# A nanobody against a RING-type domain protein from Emiliania huxleyi

The nanobody covers a surface built from loops and a helix on its target, a RING-type domain-containing protein from Emiliania huxleyi. One loop offers exposed backbone, nonpolar side chains and acidic groups. Beside it lies a largely hydrophobic helix face, followed by another loop.

Target sequence: MAPDLMETEDCCPLCMEDLDITERNFWPCKCGYQICLFCYRHIKEDLNGLCPACRTPYDDANVKLVTPDPQE

Starting nanobody: QVQLVESGGGLVQAGGSLRLSCAASGFTFPILNARWYRQAPGKEREWVAAISFRGSNTYYADSVKGRFTISRDNAKNTVYLQMNSLKPEDTAVYYCNVAGLDSYPYLPEYWGQGTQVTVSA

The two are predicted to dock like this:
Amino acid sequence: MAPDLMETEDCCPLCMEDLDITERNFWPCKCGYQICLFCYRHIKEDLNGLCPACRTPYDDANVKLVTPDPQE
Amino acid sequence: QVQLVESGGGLVQAGGSLRLSCAASGFTFPILNARWYRQAPGKEREWVAAISFRGSNTYYADSVKGRFTISRDNAKNTVYLQMNSLKPEDTAVYYCNVAGLDSYPYLPEYWGQGTQVTVSA
């Protein structure tokens, strides 16, 4: 059985590191596949520039970034 | 040219220790997350351990918790499994599995060829 604990929210699915407050609201792809800023930058700058889930090219203009509520 | 090579397996008496290595080469990017699996003869492959890119998160199957330690050295692009207090039921072929961005669309999986671990009573 794959480890269910690695399915918890707030971790990047690629590197499995915890997402910080900014990254939890970082949505680089319209398909909803969320990754951390490090993995996003790496894919765009060093690799193919495509979303790992849907293969749509990443475009900084399409990124959704919601300012986190300070009380969270 | 992506290649994962496990090493460090062998024959060891119960209670002994082994350190497995999984060396990665040919990747155009660093290994992001890494996992160890094992498969005993006639059984399904089972998950053993996982480690995040910077090592801040580690996870273990209940059957090995407290005895095995996963670690990594990103400068060498290598993942390790320290196995202590080995038991005959740990006998299996051990495989490393890593997430690789070159193998999307669905599951970023690369697998090594495996290394045999045999624990005698």
């Amino acid at each position: 059985m794959a480890p269910d604990l690695m399915e918890t929210e707030d971790c990047c699915p690629l590197c499995m590191e915890d997402l910080d407050i900014t990254e939890r609201n970082f949505w680089p792809c319209k398909c909803g596949y969320q990754i951390c800023l490090f993995c996003y930058r790496h894919i765009k700058e060093d690799l193919n520039g495509l979303c790992p889930a849907c293969r749509t090219p990443y475009d900084d203009a399409n990124v959704k970034l919601v300012t986190p509520d300070p009380q969270e | 040219q992506v290649q994962l090579v496990e090493s460090g397996g062998g024959l060891v008496q119960a209670g002994g220790s082994l350190r497995l290595s999984c060396a990665a080469s040919g990747f155009t990017f660093p290994i992001l997350n890494a996992r160890w699996y094992r498969q005993a003869p006639g059984k399904e492959r089972e998950w053993v351990a996982a480690i995040s890119f910077r090592g801040s998160n580690t996870y273990y199957a209940d059957s090995v918790k407290g005895r095995f330690t996963i670690s990594r050295d990103n400068a060498k692009n290598t993942v390790y499994l320290q196995m202590n207090s080995l038991k005959p039921e740990d006998t299996a072929v051990y495989y490393c599995n890593v997430a690789g961005l070159d193998s999307y669309p669905y599951l970023p999986e690369y697998w090594g060829q495996g290394t045999q671990v045999t624990v005698s009573a």

Numbering is sequential along each chain and follows no antibody scheme. All structures and binding effects here are computed, not measured.

At the start, the binder's CDR2 loop lies along target Cys15 to Asp18, CDR1 reaches from target Leu14 to His42, and CDR3 meets target Leu14, Leu47 and Pro52. Each mutant is made from the best design so far, called the template.

1. T28F and P105W enlarge binder Thr28, which grazes target Leu47, and Pro105, which grazes target Pro52 and Arg55. The short version: likely no change in predicted binding, so the template stays. Neither ring finds a steady partner, and binder Tyr104 leaves target Pro52. The added bulk apparently goes unused.

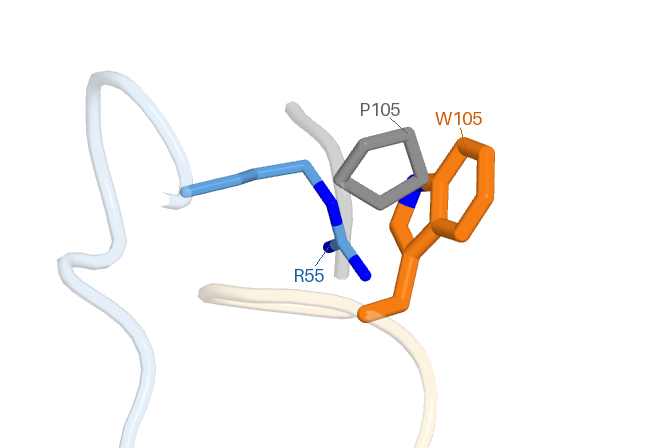
P105W near target Arg55, with the old binder laid onto the new pose, the old side chain gray, the new one orange and the target blue. Throughout, dashed lines are the polar contacts of just the one model drawn; the text follows the consensus of the predictions, so the two can differ.

2. R35T and A99G shorten binder Arg35, which brushes target Met16, and Ala99, which has no stable contact. Against the target, this mutant is predicted to perform on par with the template, which is retained. Neither new residue engages, but the binder shifts: its Pro30 and Tyr106 reach target Phe38 and Pro52, while its Leu101 leaves target Leu14. These changes may cancel.

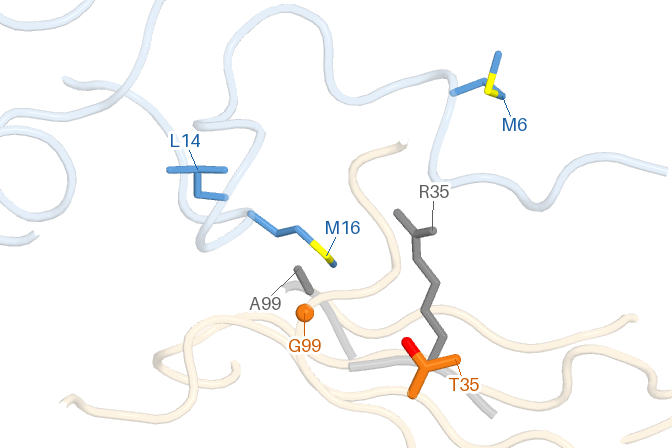
R35T and A99G, with target Met6, Leu14 and Met16.

3. F29H and F53Y alter binder Phe29, resting on target His42, and Phe53, resting on target Cys15 and Phe38. According to the model, the pair leaves binding about the same, and neither is kept. Binder His29 meets target Leu47 instead, while Tyr53 repeats the old packing and backbone hydrogen bonds, suggesting that its hydroxyl adds little.

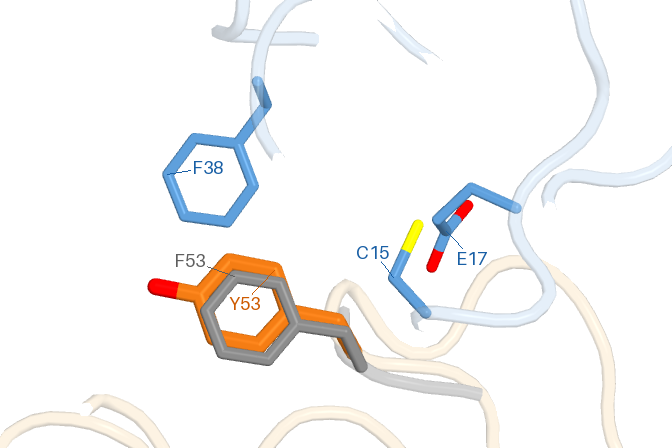
F53Y, with target Cys15, Glu17 and Phe38.

4. N33K and P105G replace binder Asn33, which hydrogen-bonds to the target's Leu14 backbone and touches its Met16, and the loosely engaged Pro105. The predicted effect is favorable, and this mutant becomes the template. Lys33 bonds to the target's Pro13 backbone and lies against its Leu14 and Met16. Binder Tyr104 trades target Pro52 for a backbone bond to Asn48, and binder Phe29 loosens from target His42. Lysine's long carbon chain and polar tip plausibly suit this loop, though Gly105 may contribute.

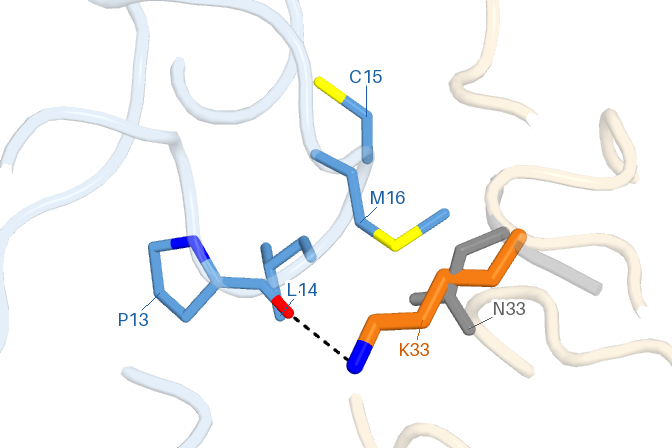
N33K, with target Pro13 through Met16.

5. S52E, N57L and Y104N change binder residues that all form hydrogen bonds: Ser52 to target Glu17, Asn57 to target Met16 and Asp18, and Tyr104, through its backbone, to target Asn48 and Arg55. For predicted binding, the set is strongly detrimental and is dropped. No reliable pose emerges. Placing glutamate beside target Glu17 and removing a polar amide are both plausible causes.

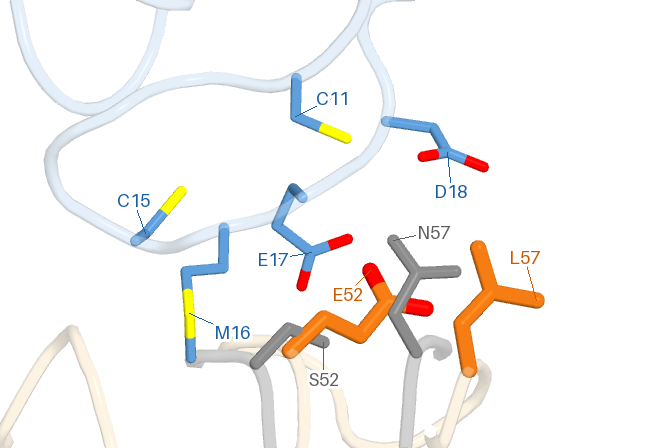
S52E and N57L, with target Met16, Glu17 and Asp18.

6. S52F and R54G replace binder Ser52, tucked against target Met16 and Glu17, and Arg54, which forms a salt bridge with that glutamate. The short version: much worse predicted binding, so the template stands. The binder can no longer be placed with confidence. A phenyl ring may not fit where serine sat, and glycine gives up the charge pairing.

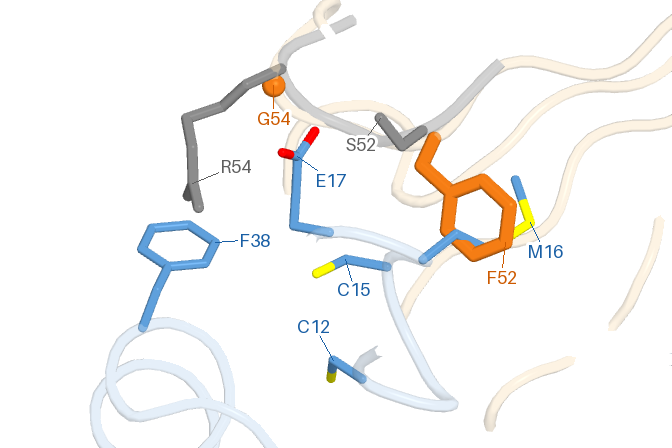
S52F and R54G laid onto the earlier design's pose, with target Cys15, Met16 and Glu17.

7. F29H and L101I alter binder Phe29, now just brushing target His42, and Leu101, nestled among target Leu14, Ile43 and Leu47. This mutant is predicted to perform on par with the template and is set aside. His29 finds target Leu47 and Ile101 holds target Ile43 and Leu47, but binder Ile101 and Lys33 both miss target Leu14. The trade appears roughly even.

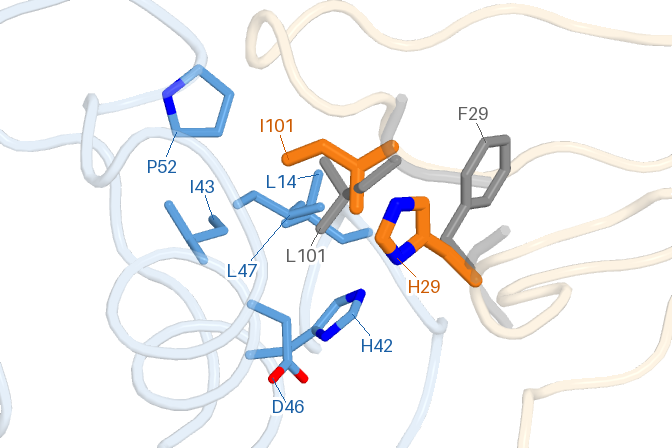
L101I and F29H, with target Leu14, His42, Ile43 and Leu47.

8. F53L and G105A replace binder Phe53, against target Cys15 and Phe38, and Gly105, which skims target Asn48, Pro52 and Arg55. According to the model, the pair increases binding, and both carry forward. Leu53 preserves the ring's contacts, so aromaticity seems unnecessary. Ala105 touches target Ile43 and bonds through its backbone to target Arg55, while binder Pro30 leaves target His42. The new contacts point to Ala105, but neither substitution is tested alone.

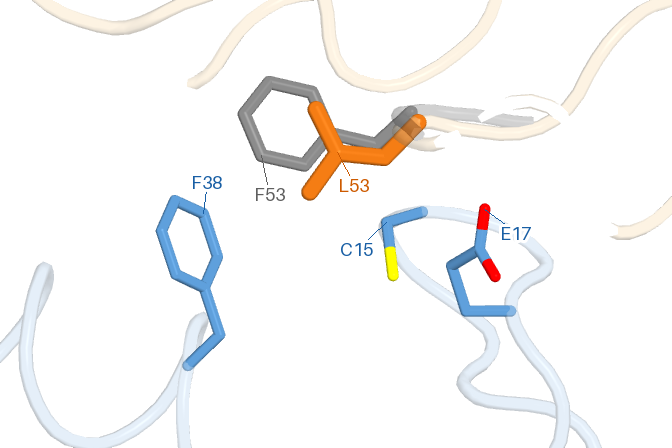
F53L, with target Cys15, Glu17 and Phe38.

9. F29H and K33N replace binder Phe29, now against target Phe38 and His42, and Lys33, bonded to the target's Pro13 backbone. The predicted effect is unfavorable, and the template stays. His29 keeps only target His42, and Asn33 returns to the target's Leu14 backbone. Binder Tyr104 loses target Asn48, and binder Ala105 loses target Ile43 and Arg55, hinting that lysine helps seat CDR3.

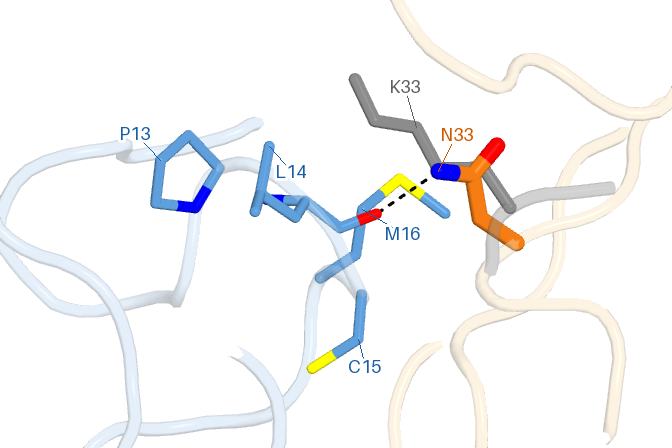
K33N, with target Pro13 through Met16.

10. K33N and Y104G remove the same binder lysine along with Tyr104, whose backbone bonds to target Asn48 and Arg55. For predicted binding, the pair is detrimental and is discarded. Asn33 again bonds to target Leu14, and Gly104 makes only glancing contact. Binder Pro30 gains target His42, but binder Ala105 loses its hold and Leu107 leaves target Leu14. The shared K33N is the likeliest suspect, though glycine may also loosen CDR3.

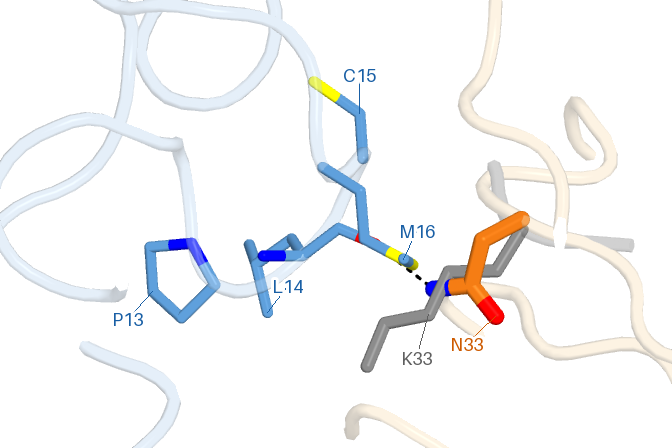
K33N, with target Pro13, Leu14, Cys15 and Met16.

11. L53N and E109Y change binder Leu53, which covers target Cys15 and Phe38, and Glu109, which has no steady partner. The short version: predicted binding is far worse, and neither is kept. With no trustworthy pose, the cause is uncertain, but a polar amide is probably a poor match for that nonpolar patch.

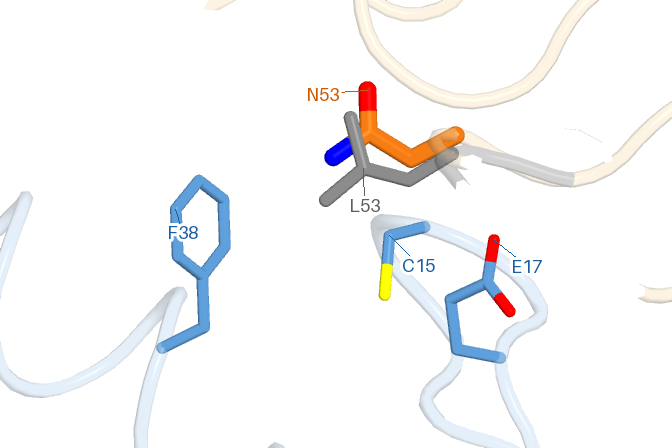
L53N, with target Cys15, Glu17 and Phe38.

12. L32Y and K33I replace binder Leu32, against target Leu14, Cys15 and Cys39, and Lys33, which engages target Pro13 and Met16. This mutant is predicted to perform worse than the template and is dropped. Tyr32 adds a hydrogen bond to target His42, and Ile33 lies along target Leu14 to Met16. However, isoleucine cannot make lysine's bond, and binder Ala105 loses its bond to target Arg55. Extra packing apparently fails to compensate.

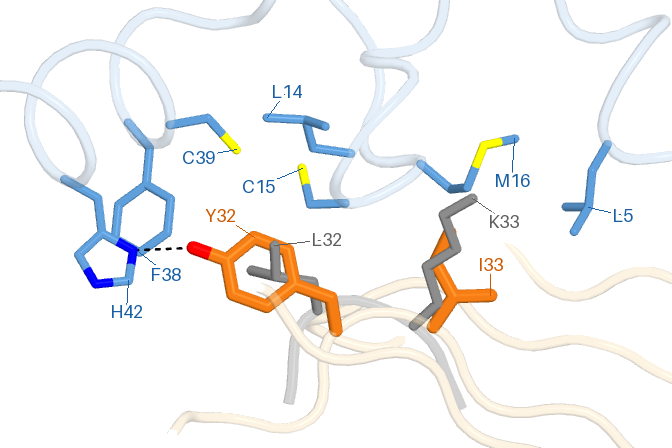
L32Y and K33I, with target Leu14, Met16, Cys39 and His42.

13. A50L, N57P and L101P alter binder Ala50, without a steady contact, Asn57, bonded to target Met16 and Asp18, and Leu101, against target Leu14, Ile43 and Leu47. According to the model, the set greatly decreases binding, so the template remains. Leu50 reaches target Pro3, Asp4 and Met16, but the prolines make little or no contact. The pose shifts, and despite some new contacts elsewhere, binder Gly55 and Ser56 release target Glu17. Proline may distort both binder loops.

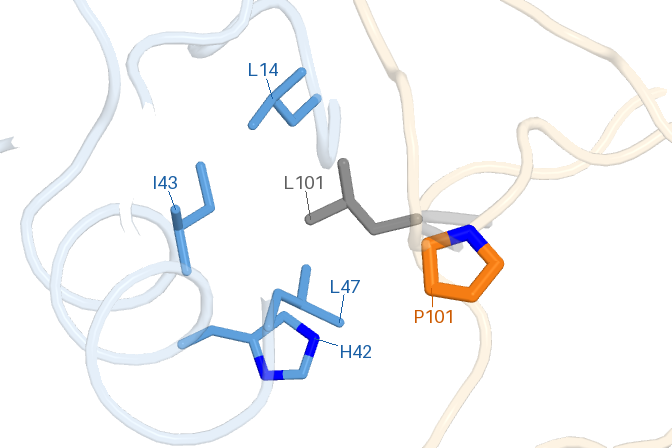
L101P, with target Leu14, His42, Ile43 and Leu47.

14. F29H, G100S and P108V change binder Phe29, against target Phe38 and His42, and Gly100 and Pro108, which lack steady contacts. The predicted effect is favorable, and all three enter the template. His29 touches target His42 and Leu47, while binder Pro30 and Leu53 gain packing with target His42 and Glu17, respectively. Ser100 and Val108 remain unengaged. Since earlier F29H mutants bring no gain, the contacts do not clearly explain this result.

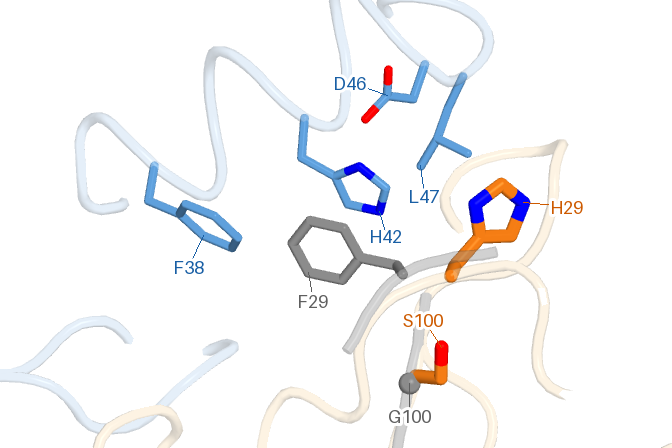
F29H and G100S, with target Phe38, His42, Asp46 and Leu47.

15. R35F and A105T replace binder Arg35, now grazing target Ala2, and Ala105, which engages target Ile43 and Arg55. For predicted binding, the pair is beneficial and is carried forward. Thr105 keeps alanine's contacts, touches target Pro52 and hydrogen-bonds to target Asn48. Phe35 only brushes target Leu5, and binder Leu32 leaves target Cys39. Threonine's methyl and hydroxyl plausibly suit this mixed surface, although Phe35 may help too.

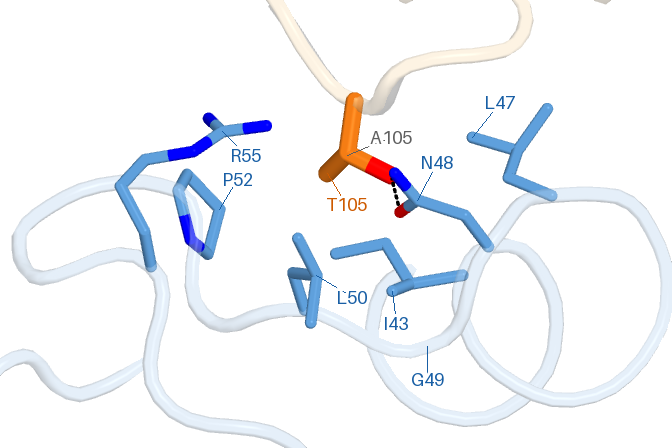
A105T, with target Ile43, Asn48, Pro52 and Arg55.

16. L32R and S52V replace binder Leu32, against target Leu14 and Cys15, and Ser52, hydrogen-bonded to target Glu17. The short version: much weaker binding is expected, and the template is unchanged. No dependable pose is found. Arginine may force a charge onto nonpolar surface, while valine adds bulk and lacks serine's hydroxyl.

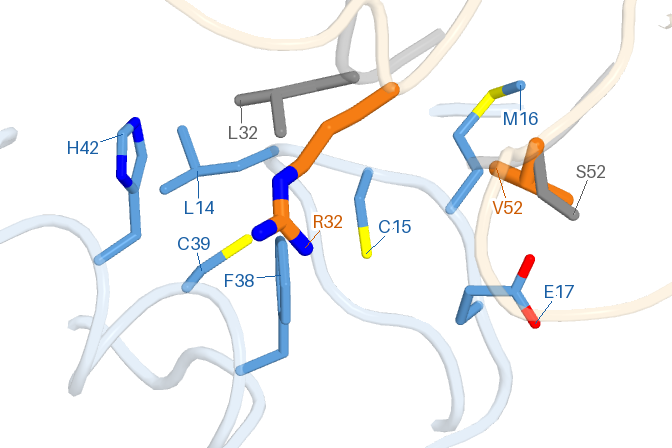
L32R and S52V laid onto the earlier design's pose, with target Leu14, Cys15, Met16 and Glu17.

The best design overall is mutant 15, which carries F29H, N33K, R35F, F53L, G100S, P105T and P108V relative to the start. It is predicted to bind far better than the starting nanobody, and its interface is modelled with confidence.

Final sequence: QVQLVESGGGLVQAGGSLRLSCAASGFTHPILKAFWYRQAPGKEREWVAAISLRGSNTYYADSVKGRFTISRDNAKNTVYLQMNSLKPEDTAVYYCNVASLDSYTYLVEYWGQGTQVTVSA

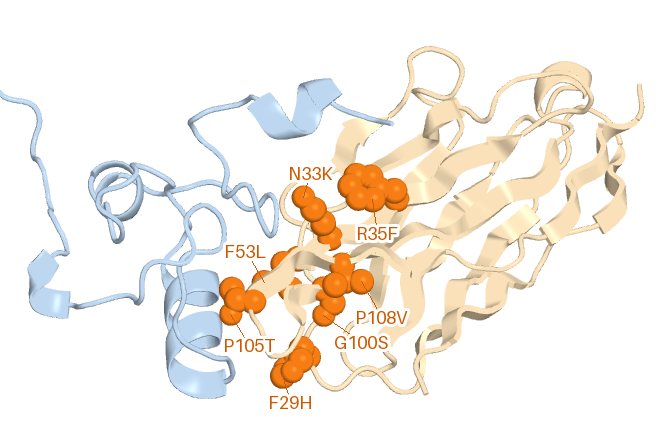
The final complex, with the target pale blue, the binder pale orange and side chains that differ from the start as orange spheres.

The predictions favor a binder that holds the target's Pro13 to Asp18 loop with both hydrogen bonds and packing, although every mutant combines substitutions, so individual roles are inferred. In CDR2, that means a small polar Ser52, with Arg54, Ser56 and Asn57 serving target Glu17 and Asp18, and a hydrophobic residue such as leucine at 53. In CDR1, it means leucine at 32 and a lysine at 33 that reaches the target backbone. In CDR3, it means leucine or isoleucine at 101 against the target helix, and a compact threonine at 105. Binder positions 29 and 35 appear more forgiving.

The predictions argue against bulk or negative charge at binder position 52, asparagine at 53, arginine at 32, prolines at 57 and 101, and giving up Lys33.